# Designing a minibinder for a bacterial macro domain protein

A tyrosine sits among histidine, phenylalanine and tryptophan rings on one loop of the target, a bacterial macro domain-containing protein. The starting design, an 81-residue minibinder, sets its helices around this loop and lays a short strand beside one of the target's.

Target sequence: MAVKHIKGNIFNTKCQTIVNTVNCVGVMGKGIAFVHRLRYPKMYEEYKEHCKNKLIKTGSLWLYTKQENAPWILSFPTKFHWKYPSKIEWIEQGVQKFAETYEKKGITSIAFPLLGTHNGGLDTNEVKRLMDEYLGKCAIDIEIYDYDPNETDDLFALFKTKWLSLDEKIIKAETGIQPQYARKISEIIQNGEINSMITLANYDGIGEKTLEKAFGYVLNTNTLT

Starting binder: MSSFHEELKEAMRKAGLDWVPPTEEELEEMTEEEYEKFLAIFQDPDNPVSKAFAAFAAESSSSSDDDDWVVTDDNGKPRKR

Folding the sequences together gives this model.
């Protein structure tokens, strides 16, 4: 068993469990967290309820296992609030708790992003050293992803194919999206401005509701009448 | 339940600090310049507001109990215990 550092896209992992970094106030609005929200809206509704009840805390963990043909999601609080910075102590507390308890939770392999570095302001080398120290003691396969924005993910090819095959005549009926916004998504795909679900979800100029409808259509999580 | 803003405000008062945390609306409406000044407070580990914030967040952290992961039931909602 070994910790393996990967430059890539975490959504390509074959691990049983994938880590999503979260805050404690119920917002998955950017980055990898926003993609988790868009992929798994039922998970996101539970997250919001847990935050409302103050059950999501820095230094603690939440495991979501209600997945079919998808990894379990371990929500790892790295921030108290999305506008406030991370603290290295919260990262240490969370990885220590994981290392001490993962076997009892049924976790058999897991992929982590770099915790608290990009949006949390923590030093990348310090976080890597800390994660290696604690996770290196685990007896399971662990992947640590350093995000590569040039790497595509598991869903993008399907999304591109299904989205670009939409008939303009039925686009609003099938997706609930006004044609001008749907054409914007098609344009950025065709122009090569995005190459993954992460780069799509974080593209400046596409609204949150438009993305929710687009993901819902492709993943068949929308109900259309 | 008390909001994050109200809890942090009380923590700052208990620490003897005059600093008042921004409301959720104020955080959402910050200009880039205002946000940079806001973050600078927390970039200085010796700033009293930064220290009080860290202490506030530490009090909200989980215990050392190995079994205190979030527990969900009934479609992922917490149950009363």
């Amino acid at each position: 068993m070994a910790v393996k550092h990967i430059k890539g896209n975490i959504f390509n992992t074959k691990c049983q469990t994938i880590v999503n970094t979260v805050n404690c106030v119920g917002v998955m609005g950017k980055g990898i967290a926003f993609v988790h929200r868009l992929r798994y809206p039922k998970m996101y509704e539970e997250y919001k309820e847990h935050c409302k009840n103050k059950l999501i805390k820095t230094g603690s963990l939440w495991l979501y296992t209600k997945q079919e043909n998808a990894p379990w999601i371990l929500s790892f609080p790295t921030k108290f609030h999305w506008k406030y910075p991370s603290k290295i102590e919260w990262i240490e507390q969370g990885v220590q708790k994981f290392a001490e308890t993962y076997e009892k939770k049924g976790i058999t392999s897991i992929a982590f992003p770099l915790l608290g570095t990009h949006n949390g302001g923590l030093d990348t080398n310090e976080v890597k050293r800390l994660m290696d120290e604690y996770l290196g003691k685990c007896a399971i396969d662990i992947e640590i992803y350093d995000y590569d924005p040039n790497e595509t993910d598991d869903l993008f090819a399907l999304f591109k194919t299904k989205w670009l095959s939409l008939d303009e005549k039925i686009i609003k009926a099938e997706t609930g999206i006004q044609p001008q916004y749907a054409r914007k998504i098609s344009e950025i795909i065709q122009n090569g401005e995005i190459n993954s679900m992460i780069t799509l979800a974080n593209y400046d100029g596409i609204g949150e509701k438009t993305l929710e409808k687009a993901f819902g259509y492709v993943l068949n999580t929308n109900t259309l009448t | 339940m008390s909001s994050f803003h109200e809890e942090l405000k009380e923590a700052m008062r208990k620490a003897g600090l005059d600093w008042v945390p921004p409301t959720e609306e104020e955080l959402e409406e910050m200009t880039e310049e205002e946000y940079e000044k806001f973050l600078a407070i927390f970039q200085d580990p010796d700033n009293p507001v930064s220290k009080a914030f860290a202490a506030f967040a530490a009090e909200s952290s989980s215990s050392s109990d190995d079994d205190d992961w979030v527990v969900t039931d009934d479609n992922g909602k917490p149950r009363k215990r």

All structures and binding outcomes here are predicted, and none is measured. Each round edits the binder of the working design, the best so far, and is compared with it.

## 1. P22->G, E24->V

Binder P22, in a loop, grazes target Y84, while E24 in helix 2 lies against target H81 and hydrogen-bonds to it. Carrying these edits, the binder is predicted to interact far more weakly, and both are dropped.

The variant has no reliable pose, so its contacts are unknown. Valine cannot make the glutamate's hydrogen bond and glycine may loosen the loop, so either could be responsible.

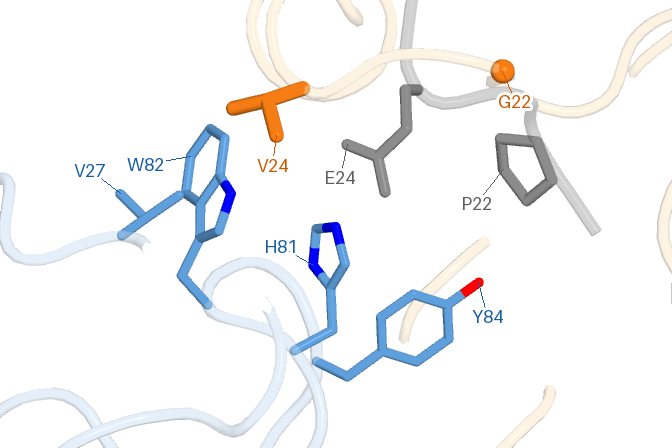
E24->V and P22->G laid onto the earlier pose near target H81, W82 and Y84, with old side chains gray, new ones orange and target residues blue. These views use one predicted model apiece and draw its polar contacts as dashes; the discussion ignores those that don't recur across predictions.

## 2. F38->R, A57->D, D68->E

Binder F38 rests on target Y84, A57 rests on target W90, and D68 forms a salt bridge with target K97. With these edits, predicted binding gets much worse, and none is kept.

Again, no dependable pose emerges. Putting charges where nonpolar side chains met aromatic rings seems a likelier cause than lengthening an acid.

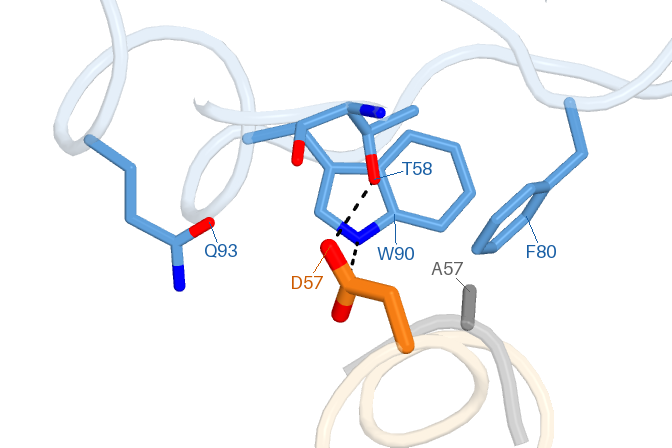
A57->D with target T58, F80, W90 and Q93.

## 3. L8->K, A54->I, S60->M

Binder L8 lies against target Y84. In helix 4, A54 brushes target K87 and S60 sits on target F80. The variant loses predicted affinity and is set aside.

The new lysine hydrogen-bonds to Y84, the isoleucine leans on K87, and the methionine contacts target K57 through a backbone hydrogen bond. However, binder F4 slips off target H81 and Y84. The added bonds may not make up for disturbed ring packing.

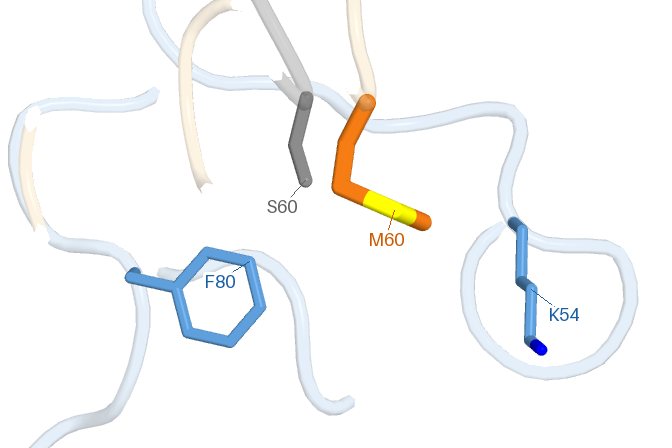
S60->M with target K54 and F80.

## 4. Y35->E, F53->W, S61->N, V71->I

Binder Y35 lies along target K83 and hydrogen-bonds to its backbone. F53 touches target Y84 and W90, S61 hydrogen-bonds to target T58, and V71 has no steady partner. The modelled interaction is stronger with these edits, and the variant becomes the working design.

E35 forms a salt bridge with K83, and W53 spans target F80 and Y84. N61 keeps the bonds to T58 while reaching W90, and I71 meets target K105. Charge pairing and fuller packing probably help, though no edit can take the credit alone.

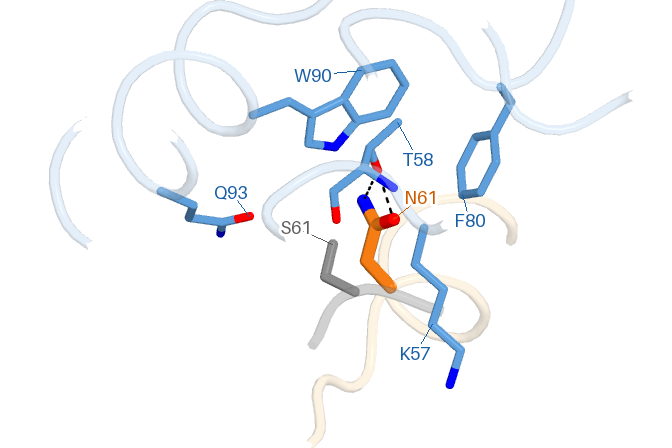
S61->N with target K57, T58, F80, W90 and Q93.

## 5. P22->I, L27->F, R81->Y

Binder P22 skims target Y84, L27 rests on target W82 and K83, and R81 makes no lasting contact. Here, predicted binding gets worse, and the edits are discarded.

I22 makes a backbone hydrogen bond to K83, F27 keeps the leucine's partners, and Y81 touches target K105. Yet binder E24 loses its bond to target H81, E28 leaves W82, and the E35 salt bridge breaks. The bulkier residues may unsettle the fit around the aromatic loop.

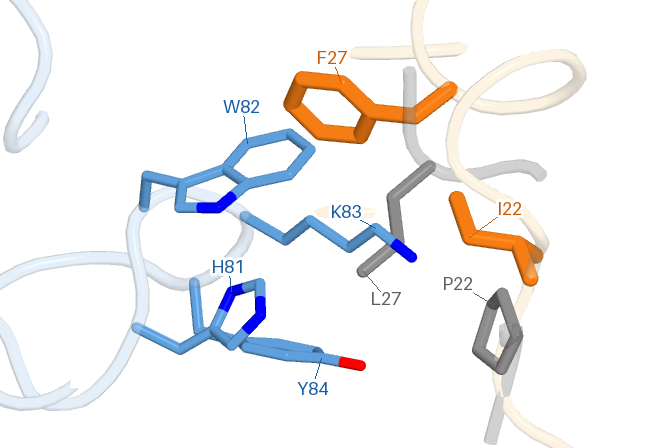
L27->F and P22->I with target H81, W82, K83 and Y84.

## 6. E24->K, S62->K, D66->N

Binder E24 hydrogen-bonds to target H81 and W82. S62 just reaches target K57, and D66 has no steady partner. The variant loses computed affinity and is not kept.

Neither new lysine holds a contact, and N66 only grazes target K97. Lysine cannot accept hydrogen bonds from ring NH groups as glutamate can, and extra positive charge probably suits this lysine-rich surface poorly.

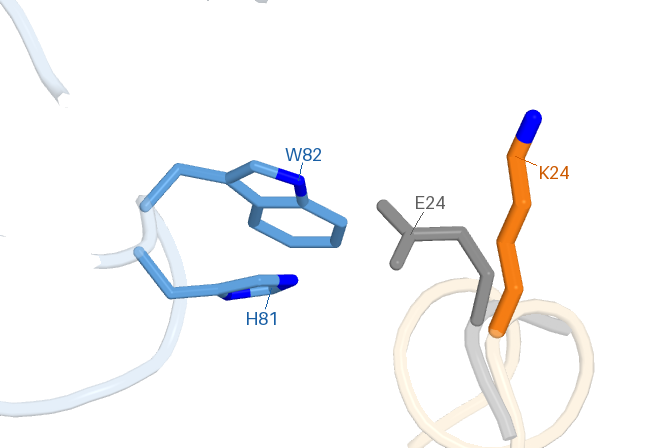
E24->K with target H81 and W82.

## 7. V20->I, D68->G

Binder V20 has no stable contact with the target, while D68 pairs with target K97. Carrying these edits, the binder has a predicted interaction about equal to that of the working design, which stays in place.

I20 finds no partner either, and G68 only brushes target S60 and K97. The salt bridge appears dispensable in this design, perhaps because water competes for it.

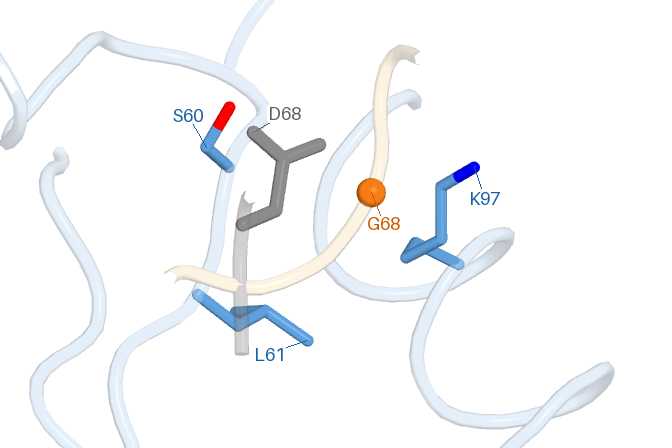
D68->G with target S60, L61 and K97.

## 8. E7->L, A57->V, S60->L

Binder E7 forms a salt bridge with target K54. A57 sits against target F80 and W90, and S60 against that same F80. Modelled binding gets worse, so the edits are dropped.

L7 has no steady contact, and V57 and L60 reach no new partners. Binder F4 loses target V25, and N61 stops resting on target T58. The missing charge pair, crowding along helix 4, or both could explain the decline.

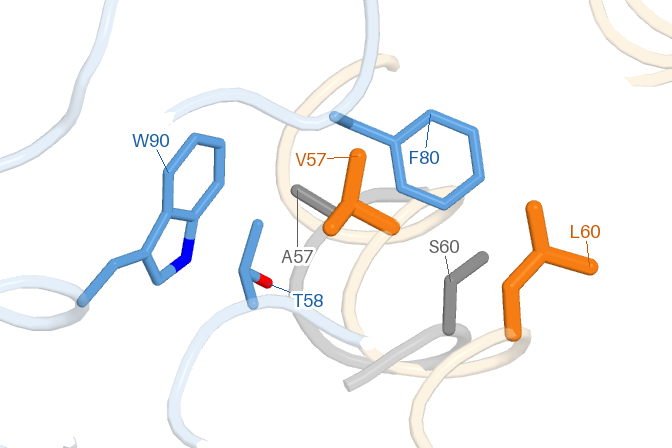
A57->V and S60->L with target T58, F80 and W90.

## 9. S64->V, V70->L, K80->F

Binder S64 grazes target K97, V70 in strand 1 rests on target W62, and K80 in strand 2 has no regular partner. The variant gains predicted affinity and becomes the working design.

L70 covers target H50 and W62, and its backbone pairs with target L61 and L63. The binder's new F80 lies on target L55, while V64 just touches target Q93. Better strand pairing and nonpolar coverage are likely reasons. The D68 salt bridge disappears, again suggesting it is optional.

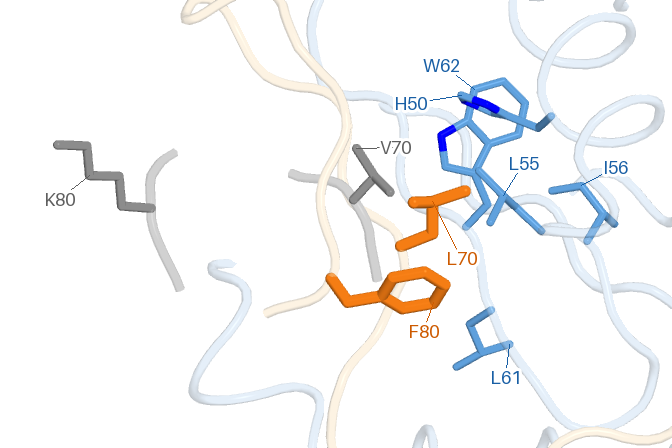
V70->L and K80->F with target H50, L55, I56, L61 and W62.

## 10. S62->A, P78->T

Binder S62 now lies on target G59 and S60 and shares a backbone hydrogen bond with target T58. P78 rests on target H50. The edited binder forms a stronger predicted interaction, and both edits are carried forward.

A62 keeps the serine's contacts and adds packing on target K57 and a backbone hydrogen bond to target Q93. T78 stays on H50, and binder D74 gains a bond to target T65. Alanine may nestle better against the target loop, while removing proline may ease the strand.

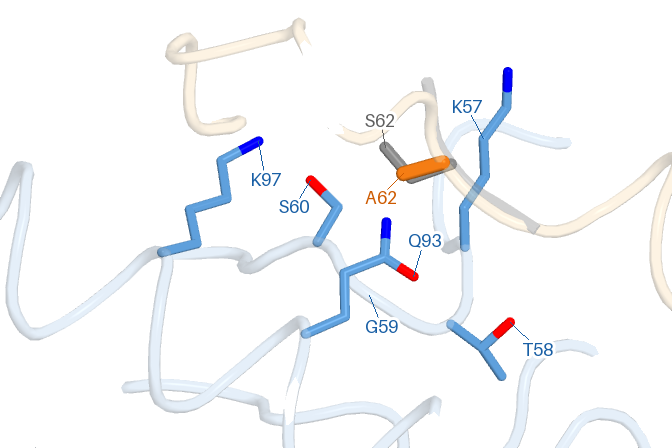
S62->A with target K57, T58, G59, S60, Q93 and K97.

## 11. P22->M, E35->Y, F80->M

Binder P22 lightly touches target Y84, E35 pairs with target K83, and binder F80 covers target L55. Predicted binding gets worse, and the working design stands.

Neither methionine makes a steady contact. Y35 returns to the K83 backbone at the expense of the salt bridge, and binder D67 comes close to the like-charged target E100. Undoing contacts gained in rounds 4 and 9 plausibly contributes.

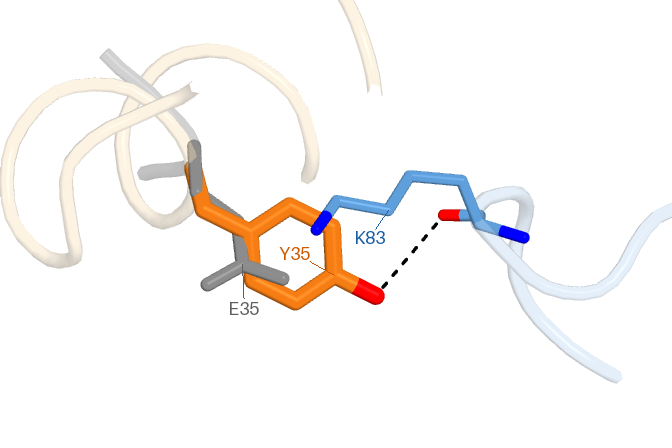
E35->Y with target K83.

## 12. S60->L, D68->G

Binder S60 sits on target F80, and D68 makes a backbone hydrogen bond to target K97. The variant loses a great deal of predicted affinity and is discarded.

L60 still meets target F80, but binder F4 and F56 lose that ring, and G68 only skims target K97 and K105. Since D68->G was tolerated in round 7, crowding by leucine is the stronger suspect, although the working design has changed since then.

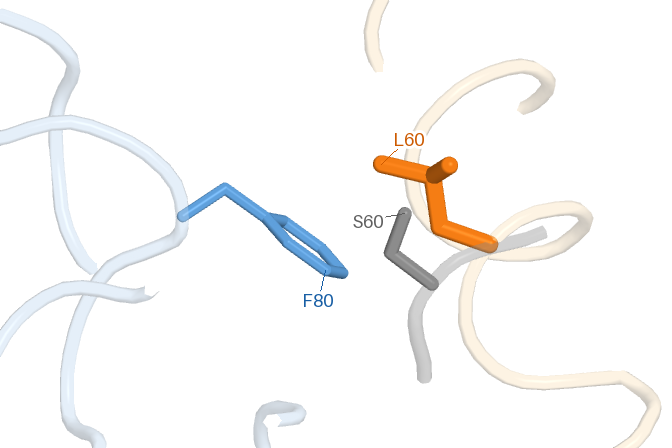
S60->L with target F80.

## 13. A54->L, S60->L, D68->G

Binder A54 has no steady contact, S60 touches target F80, and D68 bonds to target K97. The computed interaction is far weaker than that of the working design, and no edit is kept.

L54 reaches target K87, L60 stays on target F80, and G68 makes only glancing contacts. Binder N61 and A62 lose their bonds to the target T58 backbone. Bulk on helix 4 may be displacing the loop that follows it.

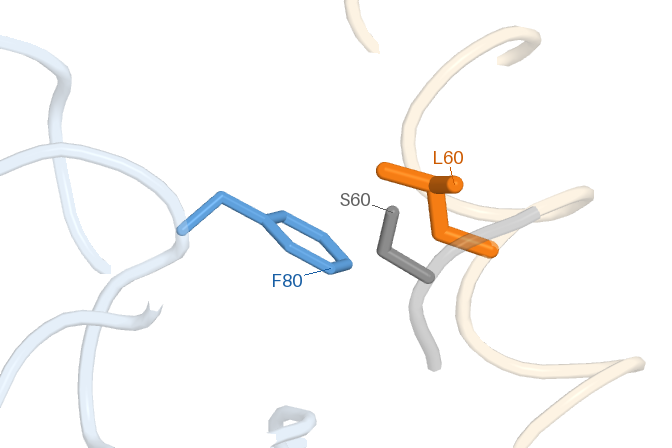
S60->L with target F80, in the variant that also carries A54->L.

## 14. E28->Q, F38->L, I71->F

Binder E28 rests on target W82, F38 lies across target K83 and Y84, and I71 grazes target W62, L63 and K105. Predicted binding gets much worse, and the variant is dropped.

Q28 stays on W82 and F71 settles on target L63 and T65, but L38 hardly reaches K83 or Y84. Binder E24 also loses its bond to W82. Leucine may be too small to replace the ring, though that edit is not isolated.

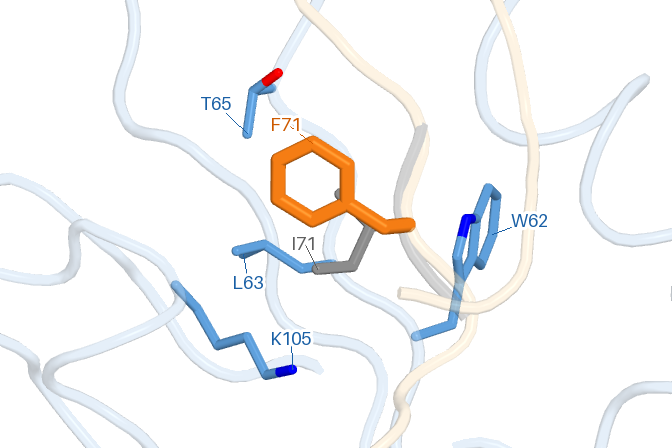
I71->F with target W62, L63, T65 and K105.

## 15. F4->L, D67->Q

Binder F4 fits among target V25, F80, H81 and Y84, and D67 rests on target T101. The variant loses modelled affinity and is set aside.

L4 retains only H81, while Q67 makes a backbone hydrogen bond to target K97. Binder A62 also loses its hold on target T58, G59 and S60. The smaller leucine probably leaves the aromatic pocket underfilled.

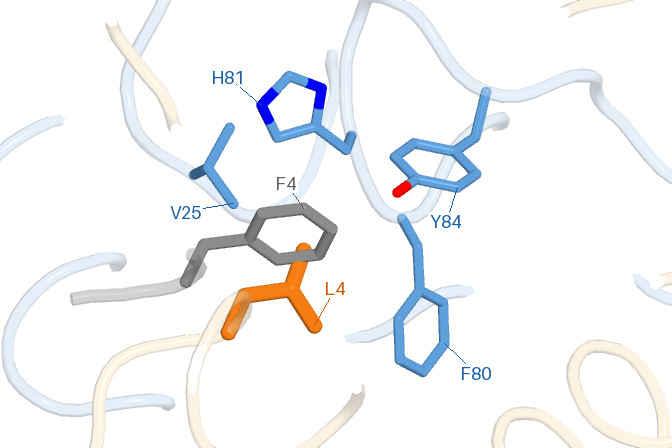
F4->L with target V25, F80, H81 and Y84.

## What the predictions favor

The best design comes from round 10 and is predicted to bind far better than the start, with a confidently modelled interface. It carries Y35->E, F53->W, S61->N, S62->A, S64->V, V70->L, V71->I, P78->T and K80->F.

Final binder: MSSFHEELKEAMRKAGLDWVPPTEEELEEMTEEEEEKFLAIFQDPDNPVSKAWAAFAAESNASVDDDDWLITDDNGKTRFR

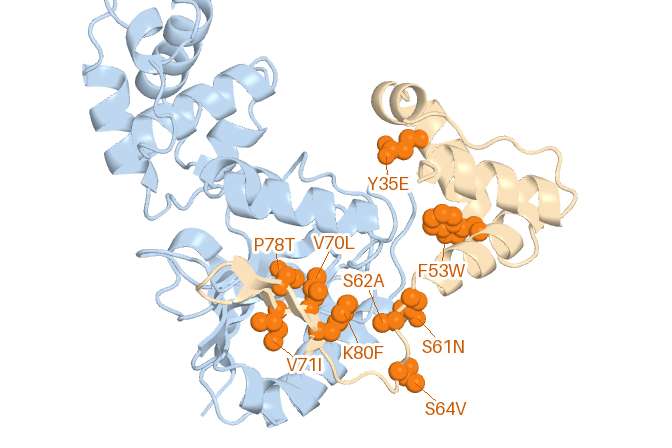
The final complex, with the target pale blue, the binder pale orange and side chains that differ from the start as orange spheres.

Edits always came in groups, so preferences at single positions are inferences. Around target F80 and Y84, the predictions favor aromatic side chains, supplied by binder F4, F38, F42, W53 and F56. At the rim they favor acids, with binder E24 facing target H81 and W82, E35 facing K83, and E7 facing K54.

Along the target strand from L61 to T65, they favor backbone pairing backed by nonpolar side chains. Binder L70 and F80 cover target L55, and L70 also meets H50 and W62. Binder W69, never edited, lies among target L61, L63, L74, F98 and I107. Between the two patches, binder N61 and a small A62 hold target T58 and Q93.

The changes to avoid are enlarging binder A57 or S60, shrinking or charging the rings at binder positions 4 and 38, and removing the rim acids. Every variant that makes one of these changes is predicted to bind less well.